The target was a HEPN domain-containing protein from Prevotellaceae, possibly represented here by just one of its domains.

Target sequence: MNSCYANKSDLFIGAAEEINNSTYFYLAVPHSAYYSCFLWMKHLCYSKYGKTENEIKNEVDPTMHGTHEIMAEFIRMRLYDSASKFEEKQRAKEFIAKIGQLKRIRFKADYGEESITITQSMKSIELAKDVLKILKTI

The starting design was a 66-residue minibinder with two helices at the interface: QDIKFADDAKDLKLELLAVEAELEMLEDDLDYFPDDEESAKKYKKAISFWKEIRDKIKQKLEEAEQ

Here is the predicted structure of the unmutated complex.
């Protein structure tokens, strides 16, 4: 069943590509790309698994706040726990590595003194698409 | 900061979506680290910056649609 989160996720990765190709506002590209991944994680957690935010939090760390970090860890746990083969366990590692790299580009866009280059903008889209591909296997 | 925004409404709407998404994520980051005053100052500064960017894009979008 498609959810509003899955539909919005497609919107935001498309927006990231369009901003990258049609404007000079590269600073916004990592944000749109990362948000797409976050929305797909919401889709999995809320719509597919039928979990509430509190249930996800309790399975990961009940003392934590902030939803996107908690959801990322919940998804990693599910990818790893459902994996029976080496290749499947590697997807969990790839997910965490790539979403981490994407968050680092987002961090640079938020807090760095330098502008995001087109190379970093294109990398953020590539990372997000790789993360989305993994998320869509779930 | 010398940020150039799009000139047409379609692309301005996409830029606005991205900025509003980042404001939501920054507020989530701030909530994640509620008692770390130094991190809270960083997130609040970023939120203030992106709110200014949001307002500039909204103003430009309004002009483009008039």
């Amino acid at each position: 069943m498609n959810s509003c989160y899955a539909n919005k996720s497609d919107l935001f990765i498309g927006a990231a590509e369009e901003i990258n190709n049609s404007t000079y506002f590269y600073l916004a590209v990592p944000h749109s790309a990362y948000y797409s991944c976050f929305l797909w994680m919401k889709h999995l957690c809320y719509s597919k698994y039928g979990k509430t935010e509190n249930e996800i939090k309790n399975e990961v760390d009940p003392t934590m706040h902030g939803t996107h970090e908690i959801m990322a860890e919940f998804i990693r746990m599910r990818l790893y726990d459902s994996a029976s083969k080496f290749e499947e366990k590697q997807r969990a590692k790839e997910f965490i590595a790539k979403i981490g790299q994407l968050k680092r580009i987002r961090f640079k866009a938020d807090y760095g003194e330098e502008s995001i280059t087109i190379t970093q903008s294109m990398k953020s889209i590539e990372l997000a698409k790789d993360v989305l591909k993994i998320l869509k296997t779930i | 900061q010398d940020i150039k925004f799009a000139d047409d409404a379609k692309d301005l709407k996409l830029e606005l979506l991205a900025v509003e998404a980042e404001l939501e994520m920054l507020e989530d980051d701030l909530d994640y680290f509620p008692d770390d005053e130094e991190s809270a100052k960083k997130y609040k500064k970023a939120i203030s910056f992106w709110k200014e960017i949001r307002d500039k894009i909204k103003q430009k979008l309004e002009e483009a649609e008039q």

The site was a largely helical surface of the target, running from L11, F12 and A15 past A28, H31 and Y35 to H68, R106 and D110. Target loops carrying T23 and F25, H65 and G66, and Y111 bordered it. All structures and binding outcomes here came from computation, and none was measured. Every substitution was made in the binder, and each round was compared with the reference, the best design up to that point.

Carrying L17→F + E22→M + A46→D in round 1, the design was predicted to bind far more weakly than the start. Binder L17 had rested on target F12, and binder A46 on target Y111. Binder E22 had lain against target H31, forming a salt bridge with R106 but also sitting near the like charge of D110. The variant could not be placed on the target with confidence, so there were no new contacts to show which substitution mattered.

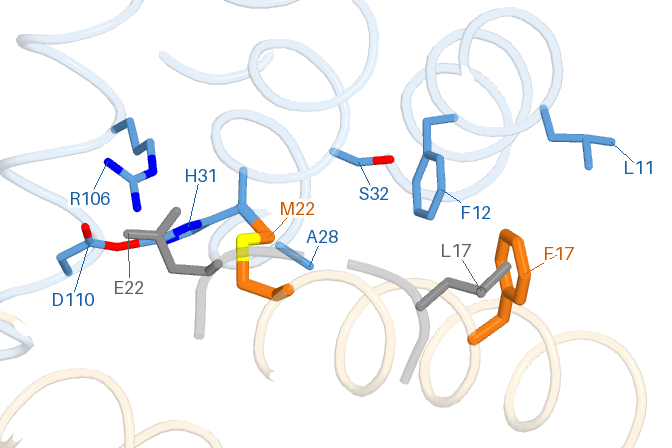
Binder E22→M and L17→F near target F12, H31, R106 and D110, with old side chains in gray, new ones in orange and target residues in blue. Dashes in these pictures mark polar contacts in a single prediction; the text goes by what most predictions agree on, which may be fewer bonds.

Round 2 brought K4→L + A6→L + L26→N, which greatly worsened predicted binding. Binder K4 had only grazed target Y24 and F25, binder A6 target T23, and binder L26 target R106, D110 and Y111. Again no reliable bound arrangement emerged. Such light contacts did not explain so large a loss.

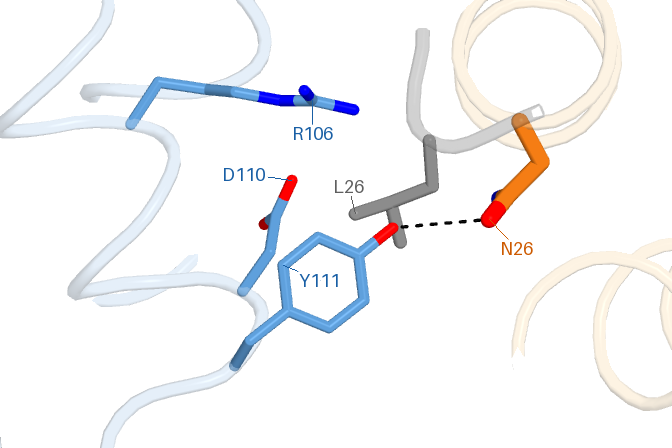
Binder L26→N beside target R106, D110 and Y111.

In round 3, the predicted affinity of L14→Y + E22→A + Y32→D came out far ahead of the reference. Binder Y14 kept contact with target A15 and E18 but not I19. Binder A22 stayed on target H31, giving up both the salt bridge to R106 and the close approach to D110, while binder M25 gained contact with H31 and R106. At binder position 32, a ring spread over target M64, H65, G66 and E69 gave way to a carboxylate hydrogen-bonded to the backbone and side chain of T67. Relieved repulsion and these new bonds were both plausible causes, though they could not be separated. All three substitutions were carried forward.

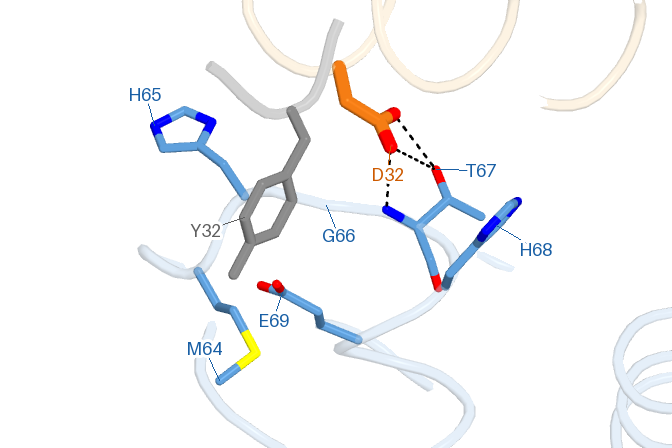
Binder Y32→D beside the target stretch from M64 to E69.

With F5→N in round 4, the design was expected to be a much weaker binder. Binder F5 had packed against target F25, whereas the asparagine made no lasting contact, and nearby binder I3 lost F25 as well. The small polar group had probably broken up a hydrophobic cluster around that ring.

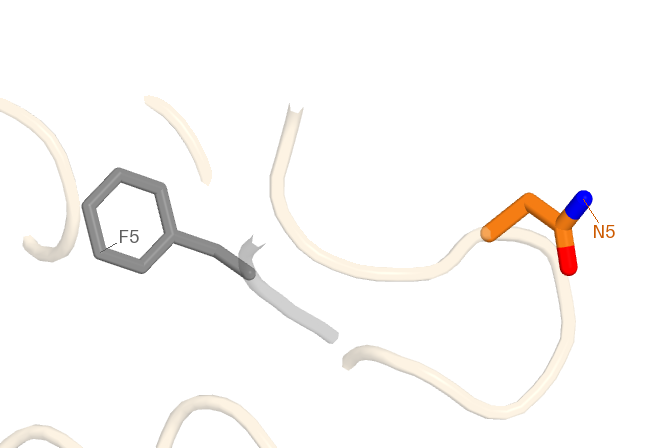
Binder F5→N, with the old binder laid onto the new pose and no target residue close enough to draw.

Round 5 tested D35→K, which lowered predicted binding. Neither side chain at this binder loop position held a contact with the target, but binder D32 lost its hydrogen bond to the side chain of target T67. The charge reversal may have acted indirectly, by disturbing the end of the first helix.

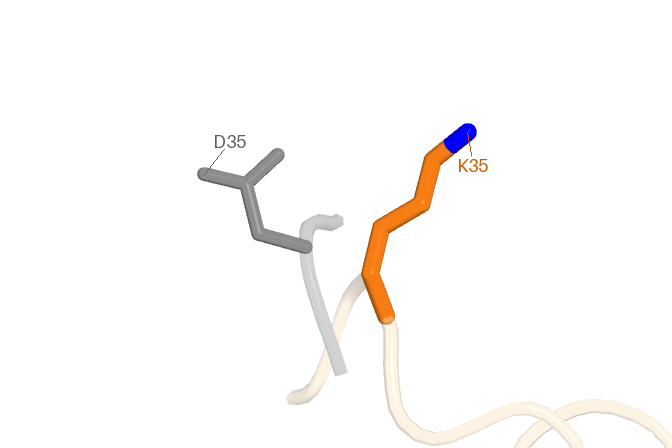
Binder D35→K, with no target residue close enough to draw.

The computed affinity of E24→A, in round 6, came out ahead of the reference. Binder position 24 packed on target Y35 before and after, and binder L17 gained contact with target A15. The glutamate's hydrogen bond to Y35 had already disappeared in round 3, so a compact, helix-favoring alanine may have kept the useful packing without an unneeded charge. This variant became the reference.

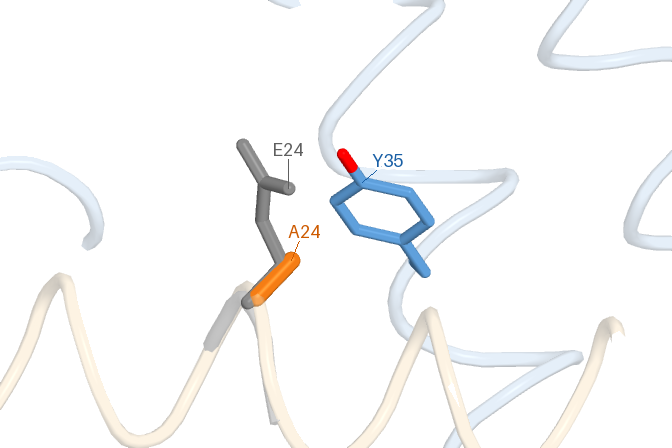
Binder E24→A next to target Y35.

Bearing A18→L in round 7, the binder was predicted to be far weaker. Binder A18 had touched only target A28, while the leucine reached A15, I19, F25, A28, V29 and S32. However, binder E15 lost its packing and hydrogen bond with target T23, and binder M25 lost target H31. The extra contacts probably reflected crowding, with the leucine wedging the helix out of position.

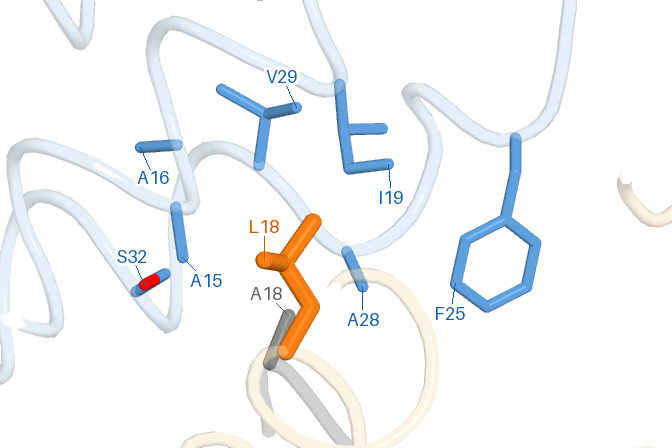
Binder A18→L among target A15, I19, F25, A28, V29 and S32.

Round 8 combined D32→V + F33→Q + A46→V, which sharply reduced predicted binding. Valine at binder position 32 could not replace the aspartate's hydrogen bonds to target T67 and only brushed H65 and G66. Binder Q33 lost the packing that phenylalanine had made on those two residues. Binder V46 added target D110 to its Y111 contact, while binder K42 lost Y111. Release of the target's H65–T67 stretch was a likely cause, though no substitution was isolated.

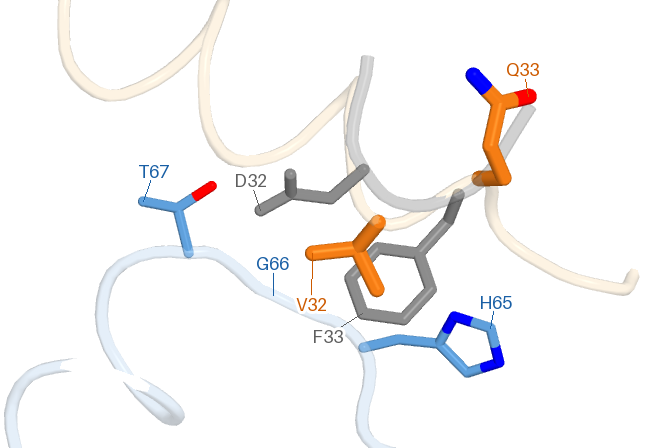
Binder D32→V and F33→Q beside target H65, G66 and T67.

For A6→K in round 9, the modelled affinity fell far behind the reference. Binder K6 kept the alanine's contact with target T23 and added a hydrogen bond to the backbone of S22. Elsewhere, binder Q1, E15 and M25 lost contacts with target S115, I19 and H31, respectively. A long side chain may have shifted the binder, which would also fit the leucine variant of round 2, but the local contacts did not explain the loss.

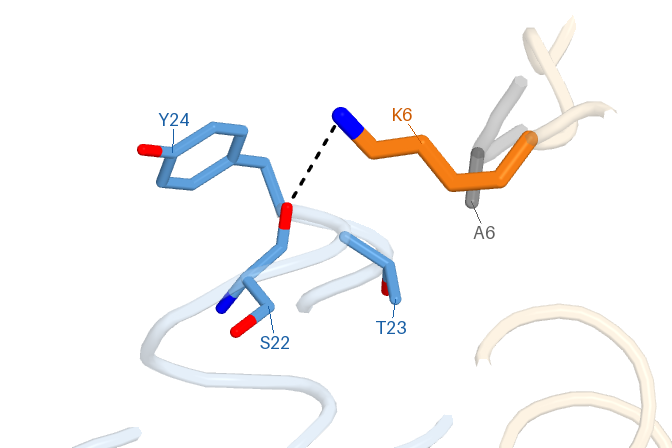
Binder A6→K near target S22, T23 and Y24.

Carrying D29→L + F49→K + I53→M in round 10, the design was predicted to bind about as well as the reference, which was retained. Binder L29 lost the salt bridge to target R106 but also escaped the like charge of D110. Binder K49 gave up the phenylalanine's packing on target L27, Y111 and G112, while binder M53 kept target F25 and added L27. Gains and losses may have cancelled, so none of these positions was shown to be dispensable on its own.

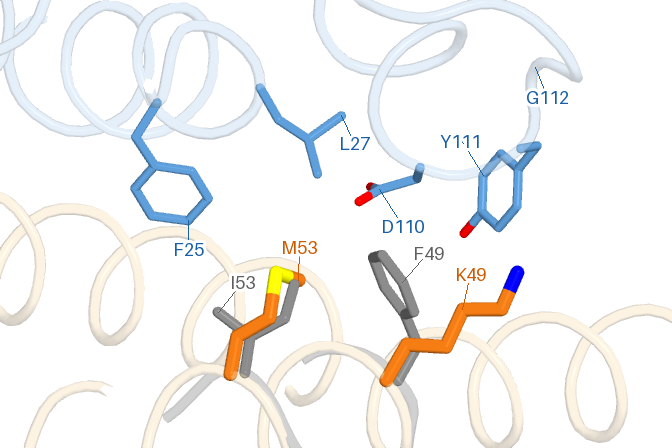
Binder I53→M and F49→K near target F25, L27, D110, Y111 and G112.

Round 11 introduced D11→N + L17→E + A24→G, which made predicted binding much worse. Binder D11 had touched target T23 near the like charge of E18, binder L17 had covered target L11, F12 and A15, and binder A24 had met target Y35. No dependable model of the complex resulted. Putting a charge on a hydrophobic patch was a plausible cause, as was loosening the helix with glycine.

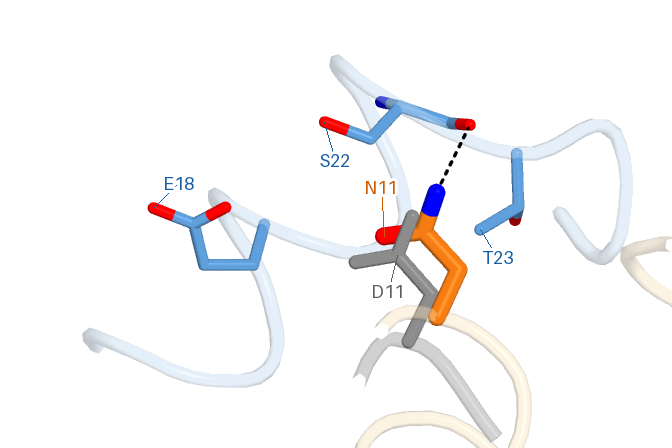
Binder D11→N near target E18, S22 and T23.

In round 12, the predicted affinity of A18→G exceeded that of the reference. Binder G18 only skimmed target I19, A28, H31 and S32, where alanine had packed on A28. Binder A21 gained target H31 and S32, and binder M25 traded target H31 for F38, although binder Q1 and E15 each lost a contact. Together with the leucine result, this suggested a tight spot where less bulk let the helix settle better, despite glycine's usual cost to helices. The glycine was carried forward.

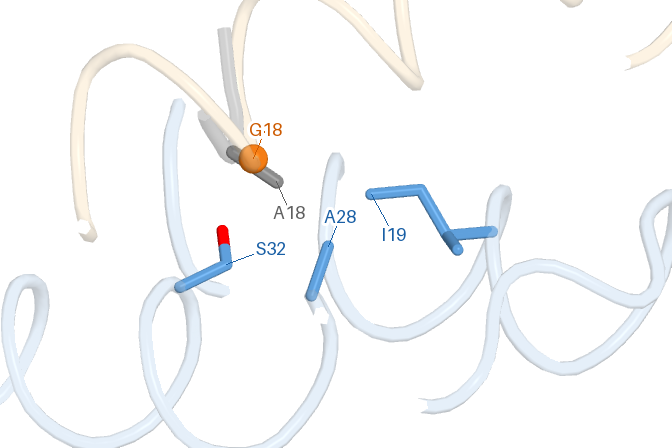
Binder A18→G facing target I19, A28 and S32.

With W50→Q in round 13, the design was expected to bind far less strongly. Binder W50 had packed on target F25, L27, A28 and H31 and hydrogen-bonded to the backbone of D110. Glutamine bonded to the backbone of both A109 and D110 but kept none of that packing, and binder A21 lost target H31 and S32. The tryptophan's value therefore seemed to lie mainly in its broad nonpolar ring.

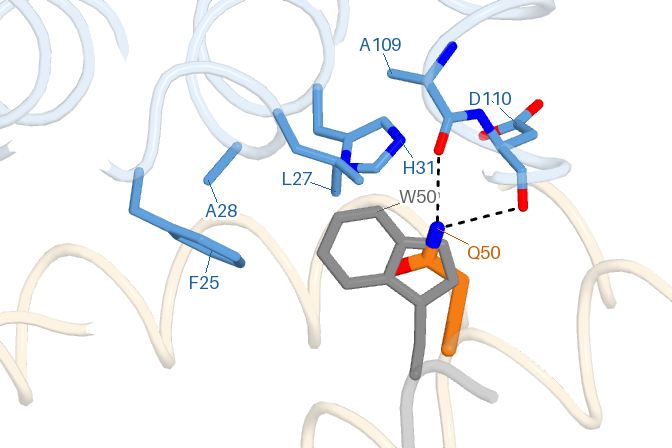
Binder W50→Q among target F25, L27, A28, H31, A109 and D110.

Round 14 tried K4→E, which left predicted binding essentially unchanged and was not adopted. Both side chains at binder position 4 made only glancing contact with target Y24 and F25. The sign of the charge apparently mattered little at this edge.

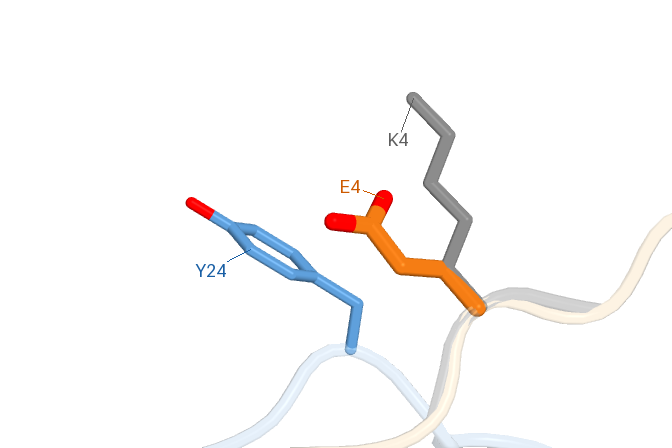
Binder K4→E near target Y24.

The modelled affinity of E15→L + M25→V + I53→K, in round 15, came out behind the reference. Binder L15 kept target T23 and F25 and added I19, but could not form the glutamate's hydrogen bond to T23. Binder V25 retained the methionine's contacts except target F38. Binder K53 hardly reached target F25, on which isoleucine had packed, and binder F5 and V19 also lost that ring. Poorer cover of F25 may have contributed, although the three effects were entangled.

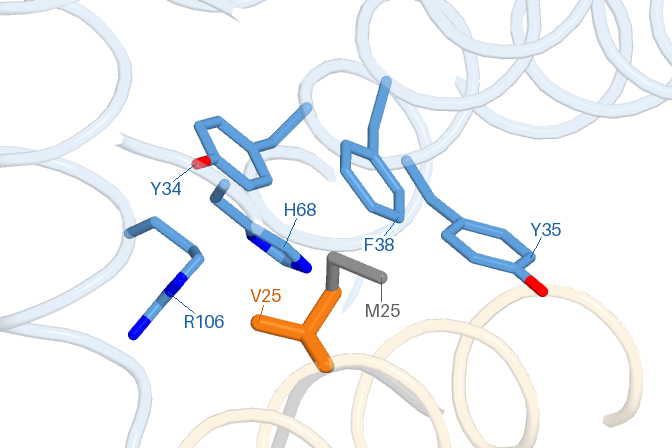
Binder M25→V among target Y34, Y35, F38, H68 and R106.

Carrying M25→L + F33→W + S39→K in round 16, the design was predicted to be a stronger binder. Binder L25 kept target Y34, Y35 and R106, exchanging F38 and H68 for H31. Binder W33 lay on target H65 as phenylalanine had, and binder D32 gained a backbone hydrogen bond to H65. Neither serine nor lysine at binder position 39 engaged the target. A better fit at 25 or a steadier hold near H65 could have accounted for the gain, and all three substitutions entered the reference together.

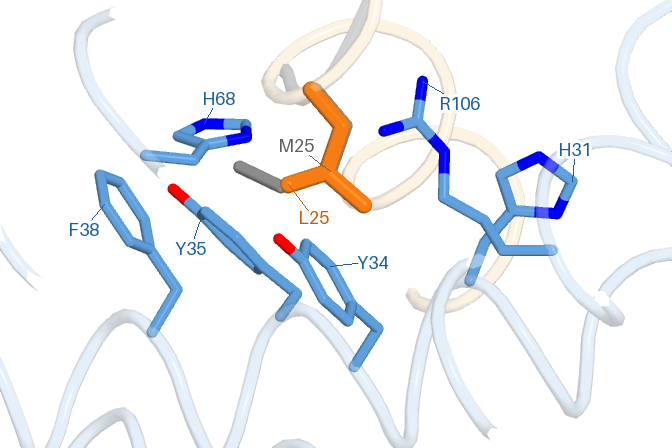
Binder M25→L among target H31, Y34, Y35, F38, H68 and R106.

Round 17 examined A22→R, which greatly weakened predicted binding. Binder A22 had simply packed on target H31. Arginine added hydrogen bonds to H31 and the backbone of L27 and A109, plus a salt bridge with D110. Meanwhile, binder D32 lost packing on target T67, binder A46 lost target Y111, and binder K45 lost its salt bridge to target E113. Burying so large a charged group probably cost more than its bonds repaid. The less favorable designs with glutamate or methionine here were also consistent with a preference for small size.

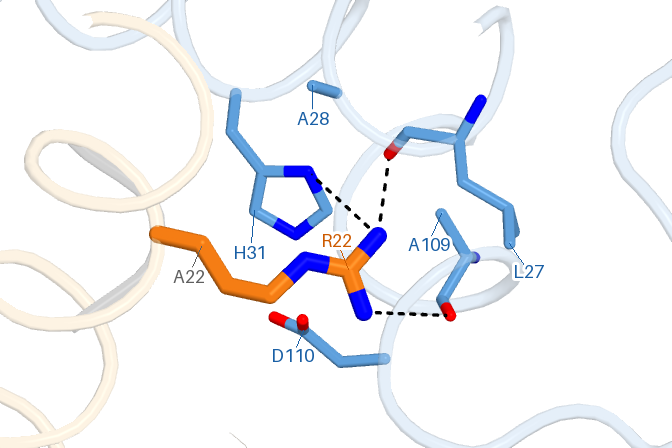
Binder A22→R among target L27, A28, H31, A109 and D110.

In round 18, the predicted affinity of D11→E + Y14→W + K42→E came out about even with the reference, which stayed in place. Binder E11 added target S22 to its T23 contact, and binder W14 covered target A15 and E18 as tyrosine had. Binder E42 drew back from target Y111, and binder K45 lost its salt bridge to target E113. These changes were apparently minor or offsetting.

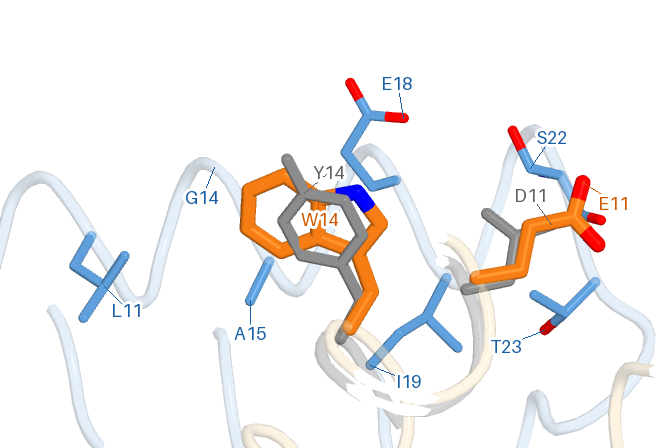
Binder Y14→W and D11→E near target A15, E18, S22 and T23.

The best design overall was that of round 16, with a confidently modelled interface and predicted binding far stronger than at the start. It carried L14→Y + A18→G + E22→A + E24→A + M25→L + Y32→D + F33→W + S39→K.

Final sequence: QDIKFADDAKDLKYELLGVEAALALLEDDLDDWPDDEEKAKKYKKAISFWKEIRDKIKQKLEEAEQ

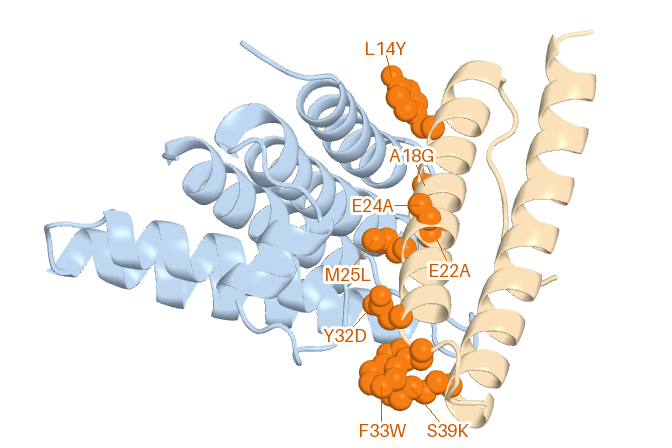
The final complex, with the target in pale blue, the binder in pale orange and side chains differing from the start as orange spheres.

Against this target, the predictions favored a first helix with small residues facing the site: glycine at binder position 18 opposite target A28 and S32, and alanine at 22 on target H31 and at 24 on target Y35. They also favored hydrophobic cover for target F25 and its neighbors, with single substitutions pointing most clearly to binder F5 and W50. Support from combined substitutions was less direct, but favored leucine at binder position 17 on target L11, F12 and A15, leucine at 25 on target Y34 and Y35, aspartate at 32 bonding to target T67, and an aromatic ring at 33 on target H65.

The predictions argued against bulk at binder positions 18 and 22, lysine at 6 or 35, and small polar replacements for the rings at 5 and 50. Extra contacts or hydrogen bonds were no guarantee of better predicted binding when the rest of the interface lost contacts in return.